Client: The target is an archaeal 16S rRNA aminocarboxypropyltransferase, an enzyme that modifies ribosomal RNA. What is its site like?

Consultant: It spans helices and loops, with a hydrophobic patch bordered by charged side chains. All structures and outcomes here are computed, and none is measured.

Client: The target sequence is MQRSVEIVIYHAGQCDPKKCTALKLKRHGLVRLVPRIRLLPKRAVVLNPFSEIAFSSADSQRIEKFGLAALDCSWEHAEKVLLKRVRGTSRCLPFLIAGNPVNFGKPTKLTTVEALAAALFISGFKEKSSQLLSIFKWGHTFIELNHERLENYAKAKDSTEVVRIQANFIGRTKPH

The starting minibinder, 73 residues long, is QSAKERAKERKELLKRLKAAKKKLEKLGDEEDADDIESVIDIFEDNGGEGYEGQPRRTLIKLAEQLIAAAEAQ

Co-folded model of the target and the binder:
């Protein structure tokens, strides 16, 4: 039933330890952390906000075979130095709203666990997505807030369809 | 729901959130207390940024979930 997915996070050590979702995920044995970006699995799908290609269900097979990776560092650090050297297949997440208490309701201000849970949901690993969120008392709020968006993104066949769908959420109509 | 009703609801939730935070701090549960503090900050400093009609209902539900978790300890 549930397919195995290796999840690896580049952890730059720049987050507040009290609020770092990557550290909590590691402590619960749900992810592996690496201290250098070159240690990410070379063929993994890498969540990268600077990618021009939106994450979609088309990435499901690569994730299952080679893993899913995220970057846990400041955007300034990632942009200037490290993301240009990422060897995996980069994808950006489509429009989603943060459920975490620090950035609740803000577009794109996702924690690492929210980013990973979104990718897993969209690519068909919904039980794994819920598992990651379950160790955070606010975790379910992320899925609840984004449920319509995530279901529609998961039905899209590829990045092009995801981009078309997200446009309906960003600027053409107000959320109901 | 009128602006007056929303203001009353916000005031009531803030009182409950602050009581829950204090309880969690007494118990040494810093992570859950910090989550509550973040929600308190939203209600106290909410100028509408990233907070629209639909997220308000979800924010209230989140606040109630955090309060209930704290009260169960």
């Amino acid at each position: 039933m549930q397919r195995s997915v290796e999840i690896v996070i580049y952890h730059a050590g720049q987050c507040d330890p009290k609020k770092c979702t990557a550290l909590k995920l590691k402590r619960h044995g749900l992810v592996r952390l690496v201290p250098r970006i070159r240690l990410l699995p070379k063929r993994a799908v890498v969540l990268n906000p600077f990618s021009e290609i939106a994450f979609s269900s088309a990435d499901s097979q690569r994730i299952e075979k080679f893993g899913l990776a995220a970057l846990d560092c400041s955007w300034e650090h990632a942009e200037k130095v490290l993301l240009k050297r990422v060897r995996g297949t980069s994808r950006c997440l489509p429009f989603l709203i943060a459920g975490n208490p620090v950035n609740f309701g803000k577009p794109t201000k996702l924690t690492t666990v929210e980013a990973l849970a979104a990718a897993l949901f969209i690519s068909g690993f919904k039980e794994k997505s819920s598992q990651l969120l379950s160790i955070f008392k606010w975790g379910h709020t992320f899925i609840e807030l984004n449920h319509e968006r995530l279901e529609n993104y998961a039905k899209a066949k590829d990045s092009t369809e995801v981009v078309r769908i997200q446009a309906n959420f960003i600027g053409r109509t107000k959320p109901h | 729901q009128s602006a007056k009703e929303r203001a009353k609801e916000r005031k009531e939730l803030l009182k409950r959130l602050k009581a829950a935070k204090k309880k969690l701090e007494k118990l040494g549960d810093e992570e859950d207390a910090d989550d509550i503090e973040s929600v308190i900050d939203i209600f106290e400093d909410n100028g509408g940024e990233g907070y629209e009609g639909q997220p308000r209902r979800t924010l209230i539900k989140l606040a109630e979930q955090l309060i209930a978790a704290a009260e169960a300890q």

The first round mutates binder E31, which packs against target K24 and forms a salt bridge with it. How does E31D affect predicted binding?

Consultant: Negatively. D31 only brushes target K18 and R27. Aspartate keeps the charge but is probably too short to reach K24. The starting design stays.

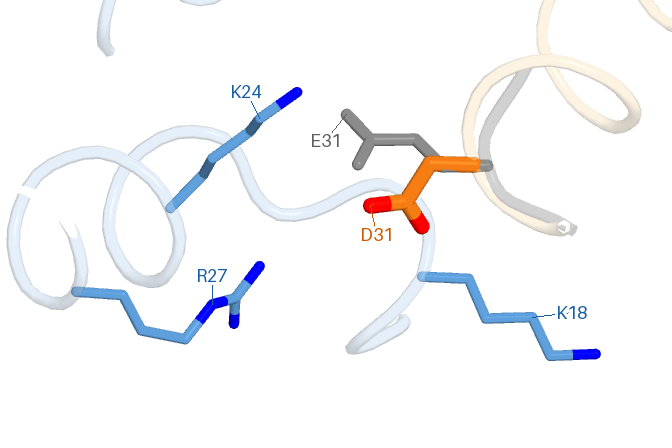
E31D near target K18, K24 and R27, with the old side chain gray, the new one orange and target residues blue. Each close-up shows one of several predicted models, with close polar atoms joined by dashes; some don't hold up in repeat predictions, and the text doesn't count them.

Client: Binder D35, in helix 2, rests against target P101. Is D35I expected to keep, gain or lose binding?

Consultant: Likely to gain, making it the best design so far. I35 packs against target W138, and a hydrocarbon side chain plausibly suits that ring better than a charge. Binder Y51 and Q54 gain hydrogen bonds to the backbone of target F104 and E144 respectively, and Y51 also packs on F104. Binder E31 and A69 lose packing contacts.

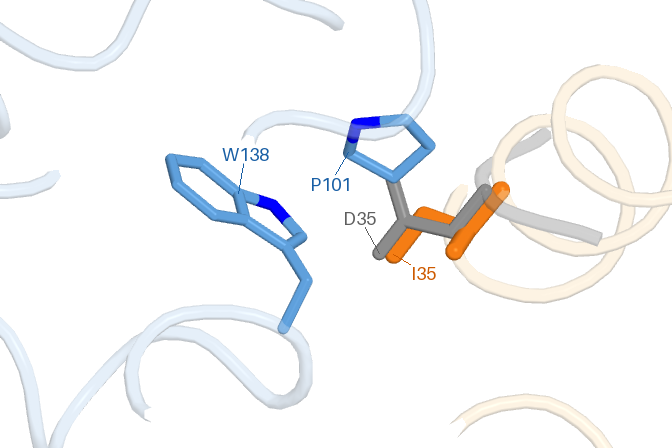
D35I with target P101 and W138.

Client: Binder D34 only grazes target K19. Any predicted binding penalty from D34N?

Consultant: Yes, a large one, so D34 stays. N34 holds no steady contact. Losing a charge near lysines may matter, but such a faint contact doesn't explain the drop.

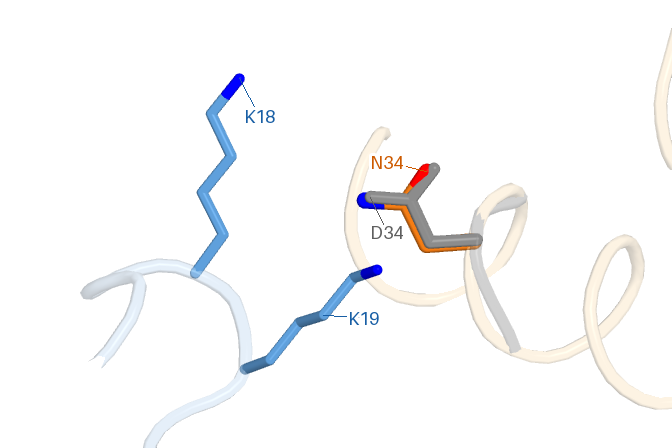
D34N with target K18 and K19.

Client: Binder I42 lies against target F104. How does I42S affect modelled binding?

Consultant: It doesn't, really, and I42 is retained. S42 just skims target P101 and F104, while binder Q65 gains a hydrogen bond to the backbone of target K137. Either that compensates or I42 contributes little.

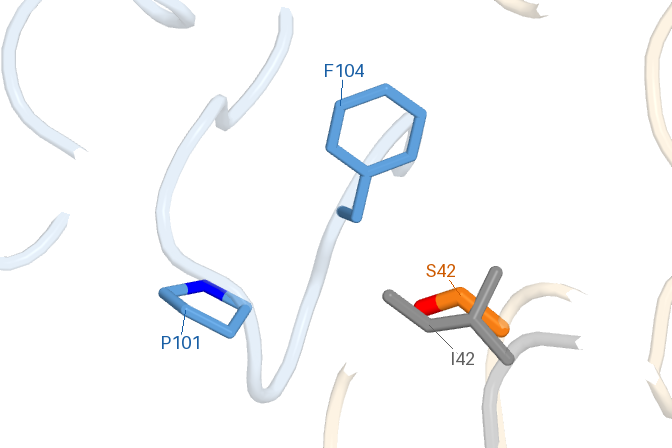
I42S with target P101 and F104.

Client: Binder Q65, in helix 3, packs against target H140 and hydrogen-bonds to it. Should Q65H keep, gain or lose binding?

Consultant: It is predicted to lose a great deal, and is dropped. H65 merely grazes target K137, and binder T58, K61 and L62 each lose a contact. A rigid ring probably cannot reproduce glutamine's flexible reach.

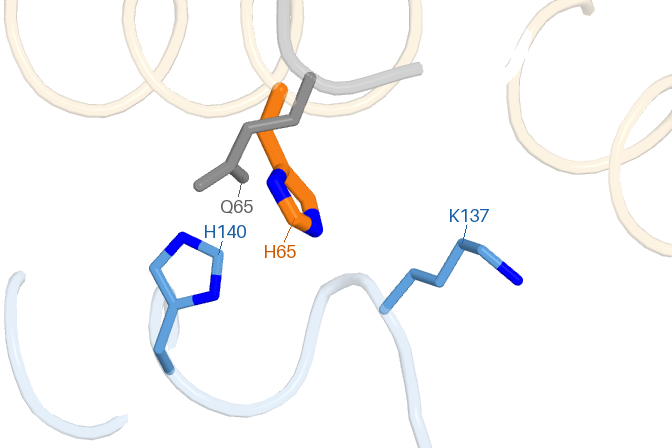
Q65H with target K137 and H140.

Client: Binder S38 sits against target P101. Any computed penalty from S38G?

Consultant: Yes, a heavy one, so serine stays. G38 hardly reaches P101. Glycine likely leaves a gap and may also loosen helix 2.

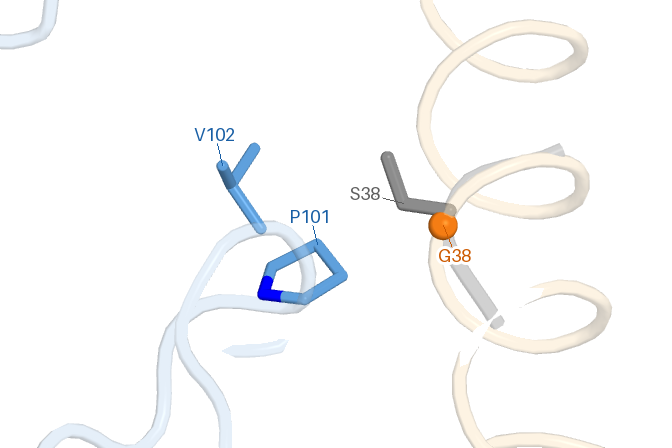
S38G with target P101 and V102.

Client: Binder T58 touches target F104, T141, E144 and L145, and hydrogen-bonds to E144. What does T58S do to predicted binding?

Consultant: It harms it badly and is discarded. S58 has only faint contact with T141, E144 and L145, and binder L62 loses target T141. Serine keeps the hydroxyl, so threonine's methyl group seems to secure the fit.

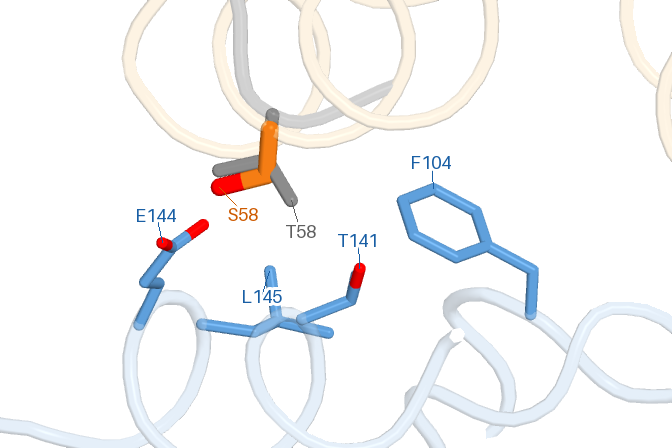
T58S with target F104, T141, E144 and L145.

Client: Binder L62 nestles against target W138 and T141. Is L62Q expected to keep, gain or lose binding?

Consultant: Likely to lose heavily, so leucine remains. The variant has no reliably predicted placement on the target. A polar amide probably suits this hydrophobic spot poorly.

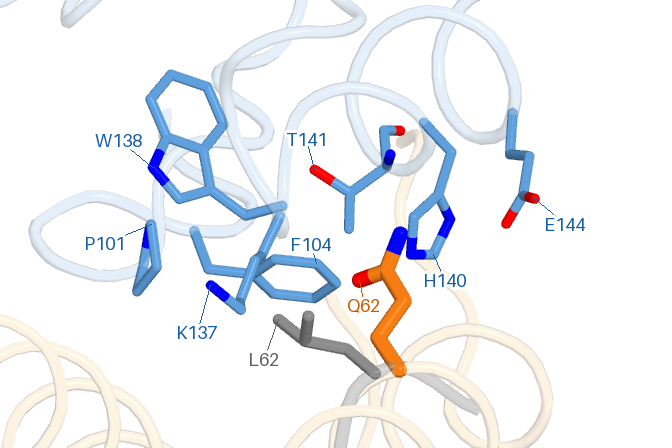
L62Q overlaid on the earlier design's pose, with target P101, F104, K137, W138, H140, T141 and E144.

Client: Binder K61 leans on target H140 and forms a salt bridge with target E144. Any predicted penalty from K61Y?

Consultant: Yes, a severe one, and K61 stays. How this variant would dock is uncertain. Tyrosine cannot form the salt bridge, and its ring may fit badly.

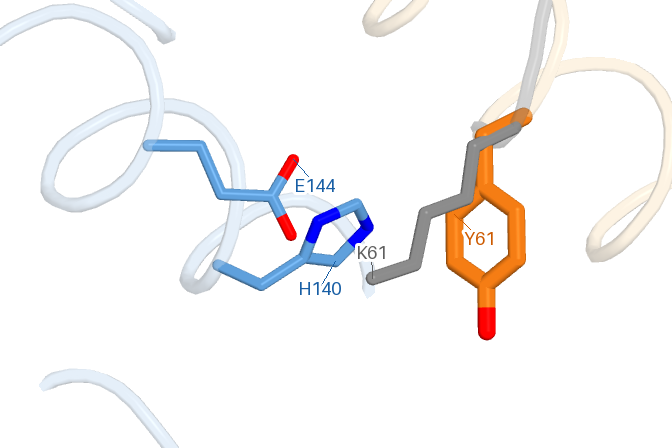
K61Y superimposed on the earlier design's pose, with target H140 and E144.

Client: Binder E30 forms a salt bridge with target K18. How is modelled binding affected by E30Q?

Consultant: Very negatively, so it isn't adopted. Q30 makes no lasting contact. Glutamine is about the same size, which points to the charge as what matters.

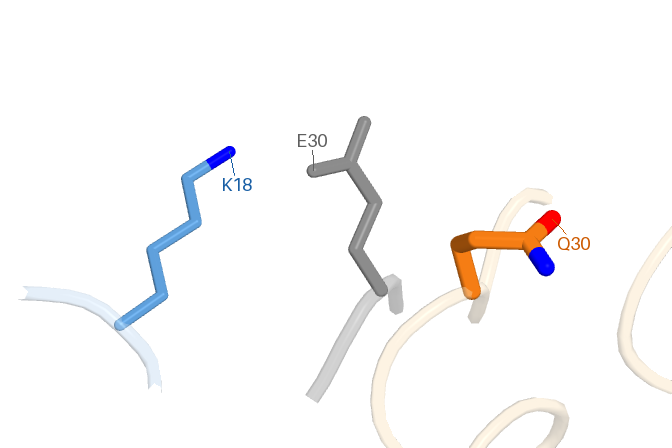
E30Q with target K18.

Client: Binder E31 still has its salt bridge to target K24. Would E31K keep, gain or lose binding?

Consultant: It is expected to lose a lot, and glutamate stays. No dependable binding arrangement emerges. Lysine would face target K24 and nearby basic residues, probably turning attraction into repulsion.

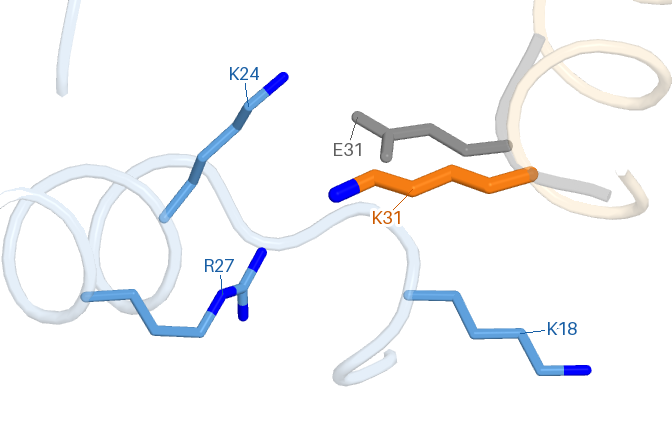
E31K placed on the earlier design's pose, with target K18, K24 and R27.

Client: Next is D34M/K61L/L62F/Q65N. On the target, the old residues respectively graze K19, engage H140 and E144, pack against W138 and T141, and hydrogen-bond to H140. Any predicted penalty?

Consultant: Yes, a large one, and the set is rejected. Its position on the target is unresolved. Losing the salt bridge, crowding binder position 62 or shortening position 65 could each hurt, but their effects can't be separated.

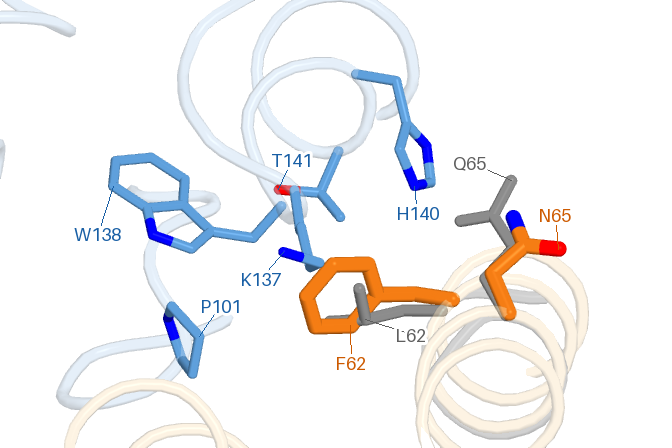
L62F/Q65N overlaid on the earlier design's pose, with target P101, K137, W138, H140 and T141.

Client: In E31V/P55I/L59E/Q65L, the old binder residues meet target K24, L145, F104 and H140, in that order. How is predicted binding affected?

Consultant: Very negatively, so none is carried forward. There is no trustworthy placement. The set removes two polar partners and puts a charge beside target F104, all plausible costs, though none is isolated.

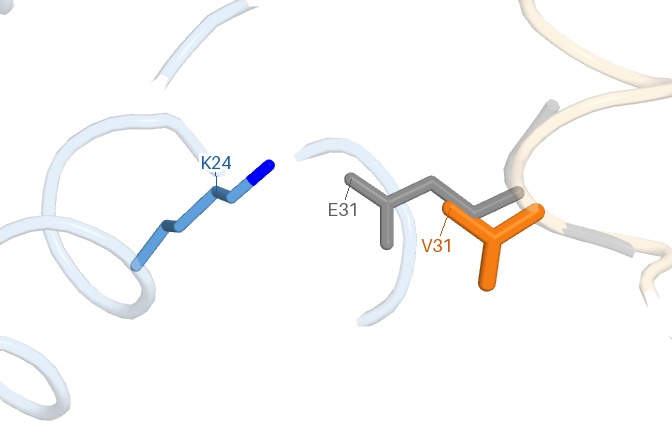
E31V superimposed on the earlier design's pose, with target K24.

Client: Now take D34N/P55I/K61R/A69N. Binder D34 grazes target K19, P55 touches target L145, K61 engages target H140 and E144, and A69 has no stable contact. Keep, gain or lose?

Consultant: Likely to gain binding, and this becomes the best design so far. I55 packs against both target F104 and L145, and R61 keeps the E144 salt bridge. N34 and N69 only brush target K18 and K137 respectively. Binder I35 adds target P101, Q65 bonds to the target K137 backbone, and T58 loses its hydrogen bond to E144.

Broader hydrophobic packing may help, but no single mutation can be credited. D34N fared much worse alone and P55I appeared in a losing set, so context seems to matter.

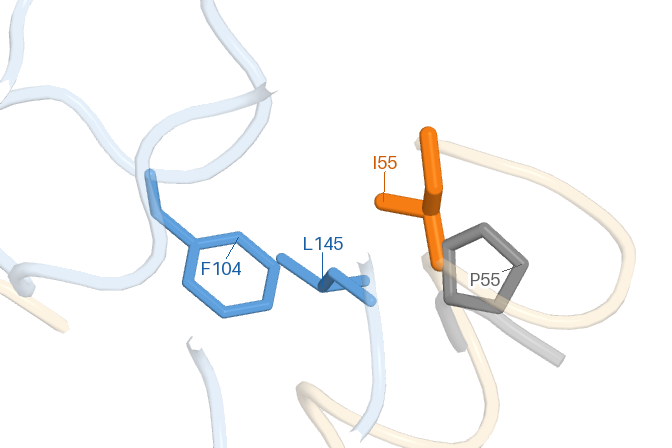
P55I with target F104 and L145.

Client: Binder E30 and E31 pair with target K18 and K24, L59 touches target F104, and L62 touches target W138 and T141. Any predicted penalty from E30K/E31M/L59Y/L62D?

Consultant: Yes, a steep one, so the set is dropped. No convincing docked arrangement appears. Removing both acids and putting a charge into the hydrophobic patch are likely causes, with individual shares unknown.

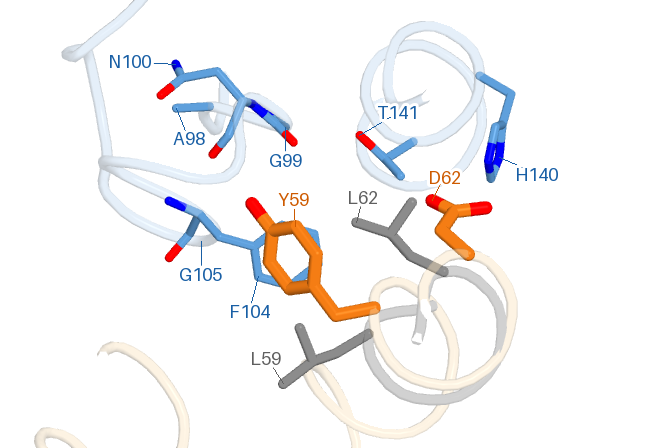
L59Y/L62D placed on the earlier design's pose, with target A98, G99, N100, F104, G105, H140 and T141.

Client: Which design is best overall?

Consultant: The one carrying D34N/D35I/P55I/K61R/A69N. It is predicted to bind far better than the start, with a confidently modelled interface.

Its sequence is QSAKERAKERKELLKRLKAAKKKLEKLGDEEDANIIESVIDIFEDNGGEGYEGQIRRTLIRLAEQLIANAEAQ

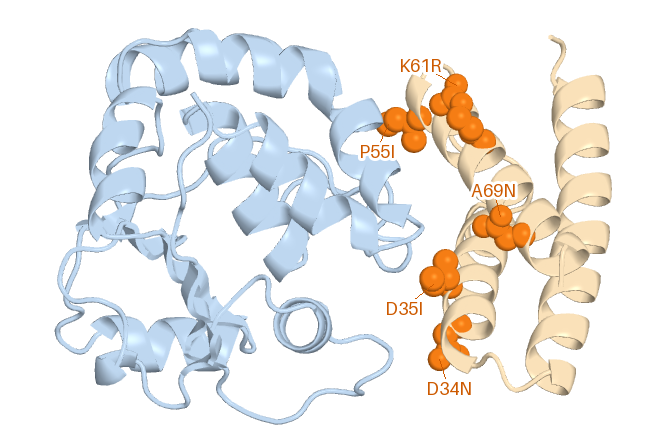
The final complex, with the target pale blue, the binder pale orange and side chains that differ from the start as orange spheres.

Client: What does this target want from a binder?

Consultant: The predictions favor a close hydrophobic fit over target P101, F104, W138, T141 and L145. Binder I35, T58 and L62 have the clearest support, along with S38 against P101. I55 and L59 cover F104 too, though neither is tested alone, and position 42 tolerates serine.

Around that patch, they favor glutamates at binder 30 and 31 for target K18 and K24, a long positive side chain at 61 for target E144, and glutamine at 65 for target H140. The final model also pairs binder D32 with target K137, and has Y51 and Q54 bonding to the target's backbone.

They disfavor shortening binder 31, 38 or 58, making 62 polar, putting rings at 61 or 65, neutralizing 30 or reversing the charge at 31. Asparagine at 34 looks costly alone and is supported only within the final combination.